User: How does an antibody grip a surface where greasy side chains lie among arginines, lysines and glutamates? My target is holo-[acyl-carrier-protein] synthase.

Target: MIKGIGIDIIEVVRIKKAVEKNSRFLQRIFTENEIKYFEENSLQTVSIAGNFAAKEAVVKALGTGLRAFSWTEMEIQRNSLGKPSVVLYGRAKRVAETLGVHQMLITISHSKDYAVAQAIALENLQPIKGSVEIYENCK

Starting Fv: VH: EVQLVQSGAEVKKPGASVKVSCKASGYTKTLGTIHWVRQAPGQGLEWIGGIYATFKIPVYRRKFQGRVTMTADTSTSTVYMELSSLRSEDTAVYYCAREAYSGSFPVWGQGTLVTVSS VL: DVQVTQSPSSLSASVGDRVTITCRSSQSLLDSDGKNYLSWYLHKPGKAPQLLIYEASKRASGVPDRFSGSGSGTDFTLTISSLQPEDFATYYCMQNDYWPVTFGQGTKVEIK

Co-folded model of the target and the binder:
């Protein structure tokens, strides 16, 4: 069962401005692992914007605003093929559990000037094999 | 273990500019966030600014805005700090330091003495 | 800007003495992640500063256990439980919760 959906779009130039104007912006928004990933792969500002948009989309999908937890309690990860996923920690994990959200799906796309991300909050705890009837598989 | 190696001492006249380099070497060559801190004779430590080296985005202390430029060359794992319109009070030892995720500075360059005299 | 103020500005002590240095911040350094972004450094003339304590209370790698840090929010303390000859130096606290990064004015620990 889908418990929530969020989408966020951001101008890439806004991220550069935010970094310039806000103390420790990258360290306040991103986990150590995310920052290491950006640096080790020489990722550009557009990739940072993508991860930021994804975190915004996750917050919107949960529907609680960011007052309940911090940015660094959401970590955007990528597998060996570059597919993004999100892991929730601490208070963010507890909020999701309280809301019945046990899986969070994300997708990220960007151009030179924009990044967009979507998040889908799901209640389904069990892998669905063979078929998917969303309203029939809700628990 | 990361090491930061700075360029050598400089003697400058008032009104000139100085450009100090800071090269990362050792186990990892990613620069991360590099800060510049100076100490004038008889004074404490003073932060000048920092740069997110991968993204080449500097942030300067307001006092130095307009006189300082920080740049990064990730291909050589080197950052630079250029201070212009030098005055005698700019005489100091200039340090680069790498920020750990904890917000502390565990790794410092050896320091570069810049002397500004007539 | 966040100001950090150290006390005392200097002190005289003998080898073996317990030394306490305080650092007070103009605003809380306890960030929303539950960490205090306050660190302590040892600095000797002609050498680079050396990190002693990070996150207010955690000892950096290779730092002797006679060095300890405590405090949270606005009030922080560095303690040297038994002063050694190599500990005569100037000590700085630093906040890096907000930029500009700011240092205390320094505490010079001298031989009595």

Model: It has to cover the nonpolar parts of this largely helical site while leaving charged groups with partners or water. Every structure and binding effect here is computed, not measured. H: and L: mark the binder's heavy and light chains, and unprefixed residues are the target's. Numbering runs sequentially along each chain.

User: Round one is H:Pro58His, at a CDR-H2 proline that grazes Glu20. What is the predicted effect on binding?

Model: Decline. Histidine also only grazes Glu20. Some contacts form elsewhere, but H:Tyr52 and H:Glu99 lose their hydrogen bonds to Gln27, so the cost may be indirect. The starting design remains the incumbent, the best so far.

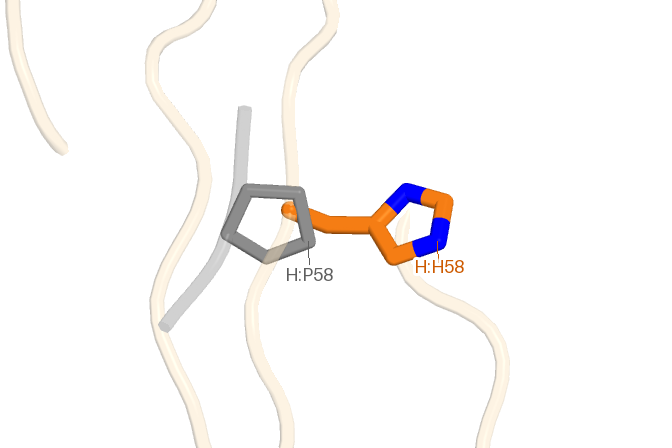
H:Pro58His, with the old side chain gray and the new one orange; target residues, blue in close-ups, are too distant to appear. Here and below, any dashes link polar atoms that lie close in one sampled model; only those that persist from model to model count as bonds in the text.

User: L:Ser32 in CDR-L1 brushes Ser70 and Arg91. Would I regret ordering L:Ser32Lys?

Model: Probably; predicted binding gets far worse. The variant has no reliable placement on the target. A long cation near Arg91 could bring crowding and repulsion, though that is inference.

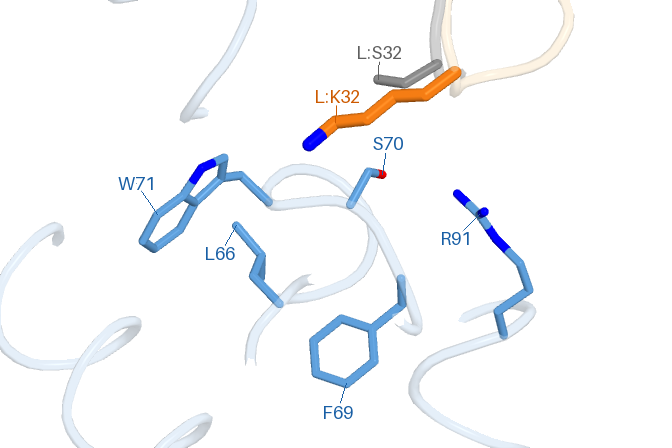
L:Ser32Lys with target Leu66, Phe69, Ser70, Trp71 and Arg91.

User: Take H:Thr33Asn with L:Asp97Gln. The CDR-H1 threonine hardly meets Gln27, while the CDR-L3 aspartate holds Arg28 by a salt bridge and a backbone hydrogen bond. Is complex formation favoured or disfavoured?

Model: Strongly disfavoured, by prediction. No trustworthy pose emerges. Glutamine removes the charge facing Arg28, but this round cannot assign the damage to either change.

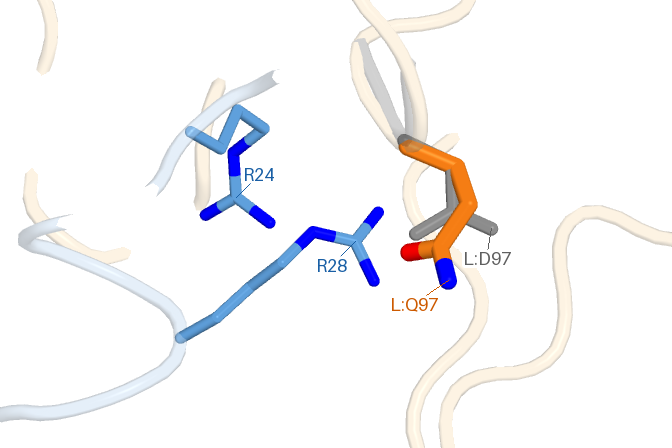
L:Asp97Gln with target Arg24 and Arg28.

User: H:Tyr52 in CDR-H2 lies against Val19 and Leu26 and hydrogen-bonds to Gln27 and the Phe25 backbone. What happens to binding with H:Tyr52Asp?

Model: It is predicted to deteriorate sharply, leaving the docking uncertain. Aspartate is short and charged, so it probably neither covers that hydrophobic patch nor reaches the tyrosine's polar partners.

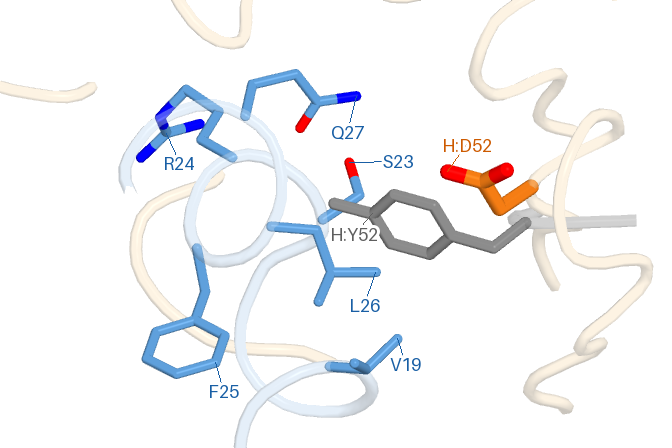
H:Tyr52Asp with target residues including Val19, Phe25, Leu26 and Gln27.

User: Back at the serine near Ser70 and Arg91, what is your prediction for L:Ser32Ile?

Model: Decline, and a large one. Isoleucine finds no lasting contact and the pose shifts. L:Asp31 gains a salt bridge to Arg24, but H:Thr30 leaves Glu40, H:Ile57 leaves Lys16, and H:Tyr52 loses its bond to Gln27. Since lysine also fares badly, this position may need something small.

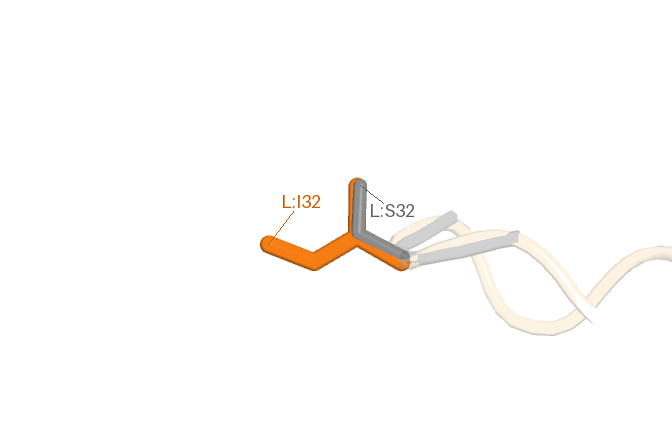
L:Ser32Ile, with no target residue near enough to show.

User: L:Asn96 in CDR-L3 makes a backbone hydrogen bond to Arg24. Is L:Asn96Gln an order I'd regret?

Model: No, it improves predicted binding and joins the incumbent. The backbone bond moves to Ser23. H:Arg98 gains a salt bridge to Glu39, H:Phe55 reaches Thr45, and H:Tyr101 bonds to the Gln27 backbone, while losses include the bridge from H:Glu99 to Arg24. The longer side chain may help by reseating the interface.

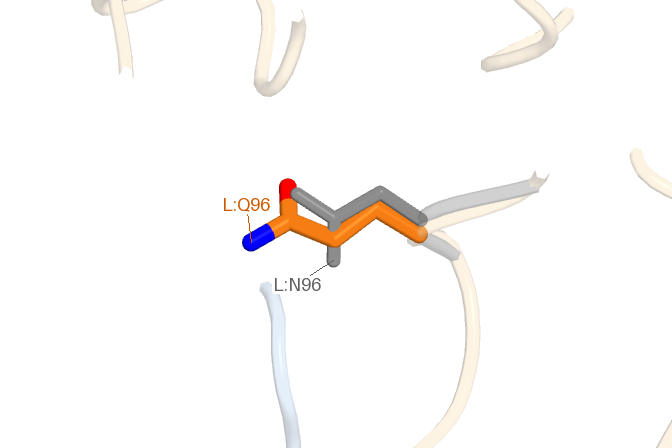
L:Asn96Gln, with no target residue within drawing range.

User: Nearby, L:Trp99 rests on Lys21, Asn22 and Ser23 and hydrogen-bonds to the Val19 backbone. Does L:Trp99Val favour or disfavour the complex?

Model: It heavily disfavours the modelled complex, and no dependable pose remains. A small branched side chain probably cannot span the stretch that the flat indole covers.

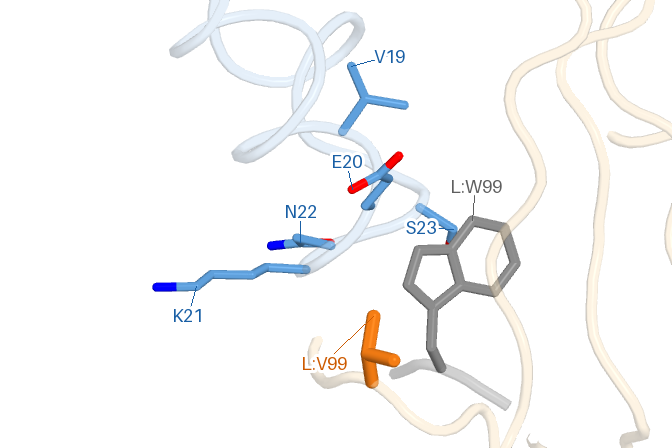
L:Trp99Val with the target stretch from Val19 to Ser23.

User: In the incumbent, L:Asp97 has a backbone hydrogen bond to Ser23 and a salt bridge with Arg28. What happens with L:Asp97Ser?

Model: Binding is expected to stay level. Serine keeps the backbone bond and loses the bridge, which suggests the bridge is dispensable, perhaps because L:Asp31 also pairs with Arg28. The incumbent keeps aspartate.

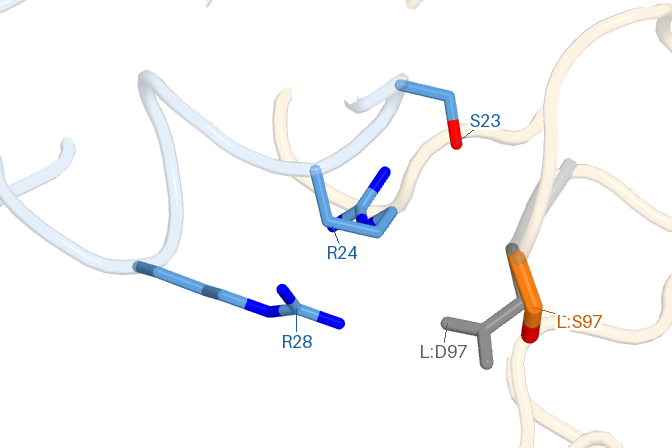
L:Asp97Ser with target Ser23, Arg24 and Arg28.

User: L:Asp97Leu replaces that same partner of Ser23 and Arg28. A verdict on predicted binding?

Model: Decline. Leucine keeps the backbone bond and leans on Arg24, which loses its hydrogen bond with L:Tyr37 and engages H:Glu99 and H:Tyr101. Because serine is tolerated, hydrophobic bulk beside Arg24 is a likelier cause than the missing charge.

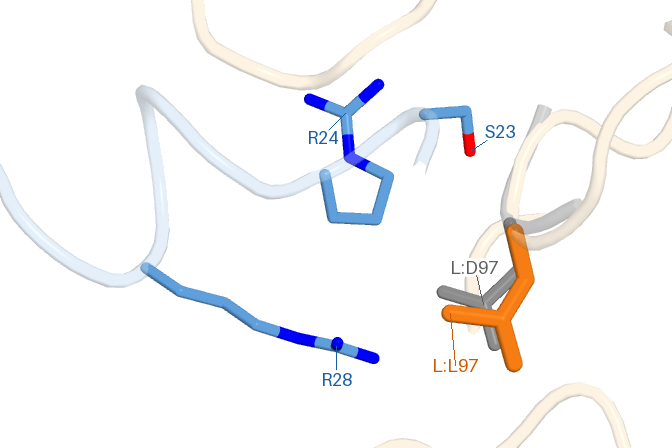
L:Asp97Leu with target Ser23, Arg24 and Arg28.

User: H:Ile57 in CDR-H2 contacts Lys16 and Glu20, and L:Tyr37 in CDR-L1 lies against Arg24 and hydrogen-bonds to it. Would I regret H:Ile57Leu with L:Tyr37Glu?

Model: Probably; computed binding gets much worse. Leucine touches Val19 and Glu20, and glutamate forms a salt bridge with Arg24. Among other shifts, H:Phe55 leaves Phe38 and L:Asp31 loses its bridge to Arg28. Neither change is isolated, but a new ion pair evidently guarantees no gain.

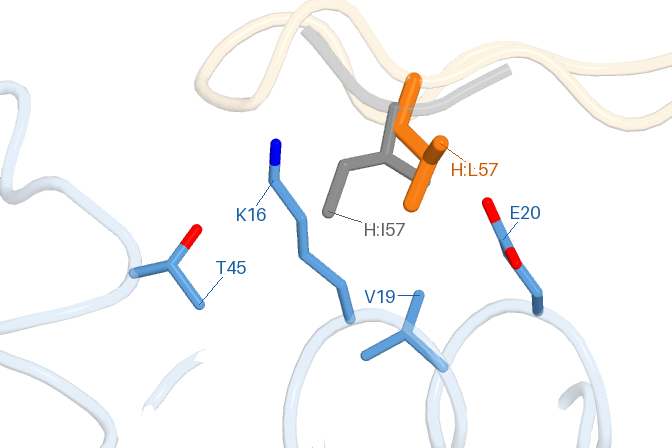
H:Ile57Leu with target Lys16, Val19, Glu20 and Thr45.

User: H:Lys29 in CDR-H1 has no persistent target contact. Is complex formation favoured or disfavoured by H:Lys29Asn?

Model: Neither; the prediction is about the same. Asparagine finds no stable partner either, as fits a position contributing little to the interface. Lysine stays.

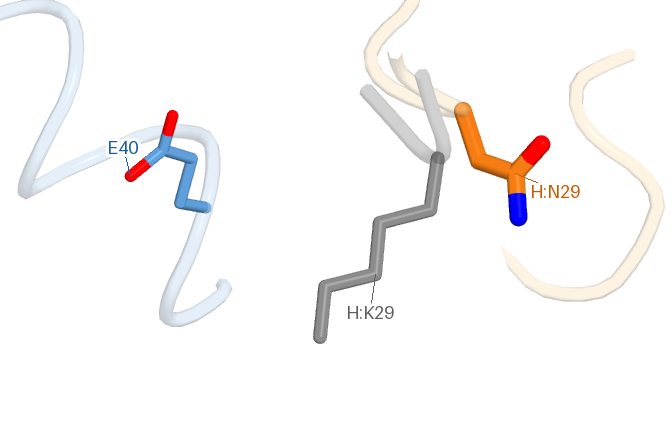
H:Lys29Asn with target Glu40.

User: H:Thr33 now just skims Glu39. What happens to binding when the binder carries H:Thr33Val?

Model: Predicted binding holds level. Valine makes no consistent contact, and shifts elsewhere, such as H:Phe55 regaining Leu26 and H:Ile57 leaving Glu20, bring no net benefit. The hydroxyl seems unnecessary, but the incumbent is unchanged.

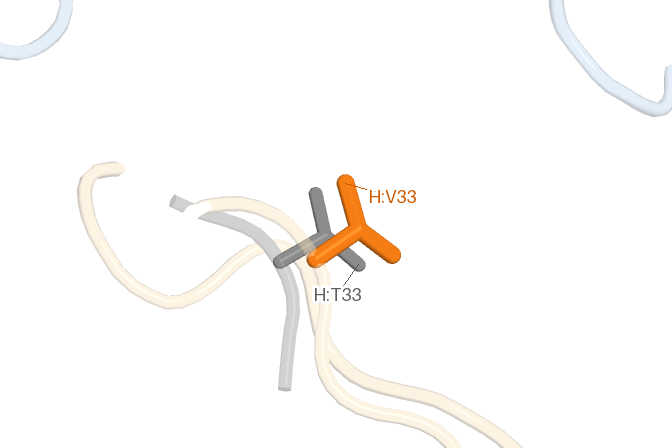
H:Thr33Val, with no target residue close enough to draw.

User: L:Trp99Tyr replaces the indole that covers Lys21 through Ser23 and bonds to the Val19 backbone. The predicted consequence?

Model: None. Tyrosine lies along Glu20, Asn22 and Ser23 without that hydrogen bond. Set beside valine, this suggests that a broad aromatic face matters more than the bond. Tryptophan is retained.

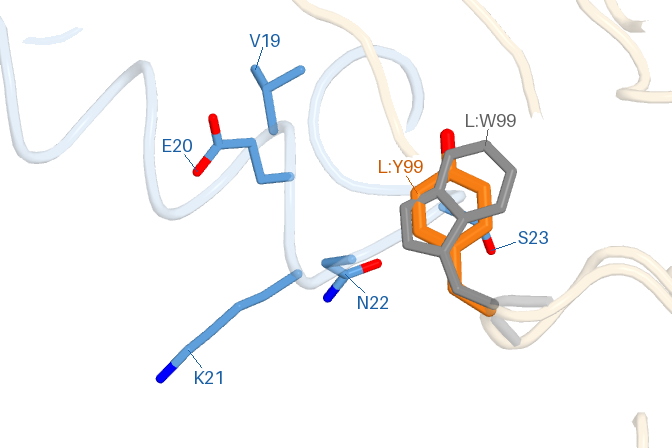
L:Trp99Tyr with the target stretch from Val19 to Ser23.

User: H:Pro58 still only grazes Glu20. Would I regret ordering H:Pro58Lys?

Model: No, modelled binding improves, and the incumbent now carries it alongside L:Gln96. Lysine itself scarcely reaches Glu20. H:Phe55 regains Leu26 but leaves Thr45, L:Trp99 bonds to the Glu20 backbone, and H:Arg98 loses its bridge to Glu39. A flexible cation might feel Glu20 at a distance where mostly neutral histidine would not, but the contacts do not clearly explain the gain.

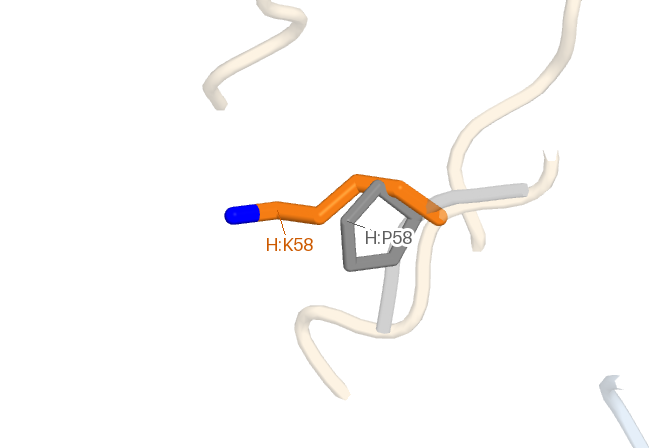
H:Pro58Lys, with no target residue near enough to appear.

User: H:Phe55 in CDR-H2 sits against Leu26, Phe38 and Ile48, and L:Gln96 has its backbone bond to Ser23. Do H:Phe55Trp and L:Gln96Met together favour or disfavour the complex?

Model: They favour it, by prediction, and both enter the incumbent. Tryptophan keeps Leu26 and Ile48, exchanges Phe38 for Glu39, Gln44 and Thr45, and hydrogen-bonds to the Leu43 backbone. Methionine lies against Arg24, with backbone bonds to Ser23 and Arg24. H:Glu99 recovers its Arg24 bridge but loses its bond to Gln27. Indole plausibly suits a greasy patch with a polar rim, and methionine the arginine's aliphatic stem, but the credit cannot be divided.

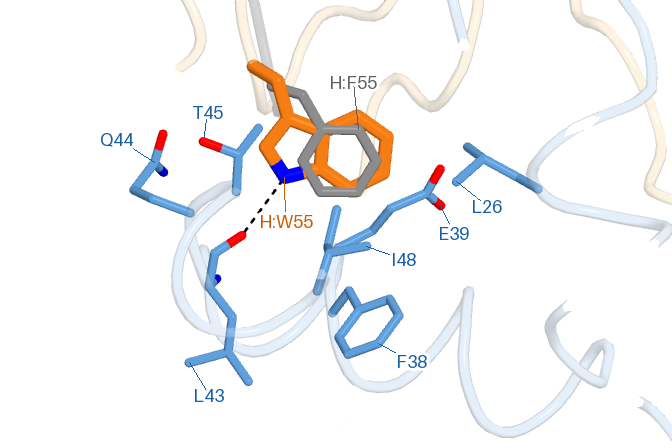
H:Phe55Trp with target Leu26, Phe38, Glu39, Leu43, Gln44, Thr45 and Ile48.

User: Which design is best overall?

Model: The one carrying H:Phe55Trp, H:Pro58Lys and L:Asn96Met relative to the start. Its predicted binding is far better, and its interface is modelled with confidence.

Final Fv: VH: EVQLVQSGAEVKKPGASVKVSCKASGYTKTLGTIHWVRQAPGQGLEWIGGIYATWKIKVYRRKFQGRVTMTADTSTSTVYMELSSLRSEDTAVYYCAREAYSGSFPVWGQGTLVTVSS VL: DVQVTQSPSSLSASVGDRVTITCRSSQSLLDSDGKNYLSWYLHKPGKAPQLLIYEASKRASGVPDRFSGSGSGTDFTLTISSLQPEDFATYYCMQMDYWPVTFGQGTKVEIK

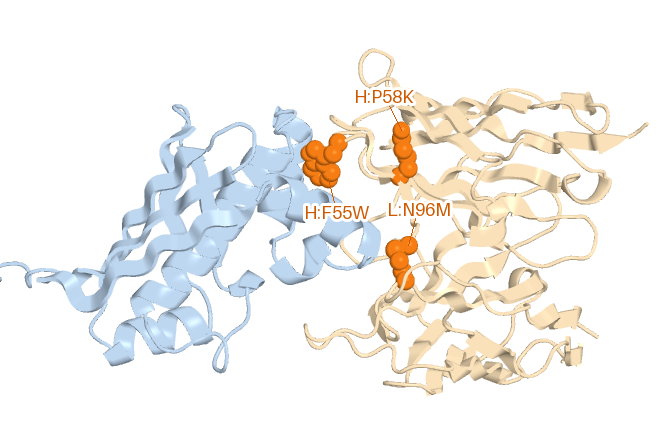
The whole final complex, with the target pale blue, the binder pale orange and side chains that differ from the start as orange spheres.

User: What does this target want from a binder?

Model: The predictions favour aromatic coverage: H:Tyr52 on Val19 and Leu26, H:Trp55 on Leu26 and Ile48, and tryptophan or tyrosine at L:99 along Asn22 and Ser23. H:Tyr101 covers Thr31, Glu32 and Ile35, while H:Glu99 and L:Asp31 pair with Arg24 and Arg28 respectively, though no round varies those binder positions.

They also favour lysine at H:58 and a longer uncharged side chain at L:96, either glutamine or, together with H:Trp55, methionine. Keep L:32 small, L:97 aspartate or serine, and H:Ile57 and L:Tyr37 in place, since replacing that pair costs heavily. Avoid histidine at H:58, leucine at L:97, and short side chains in place of the rings at H:52 and L:99.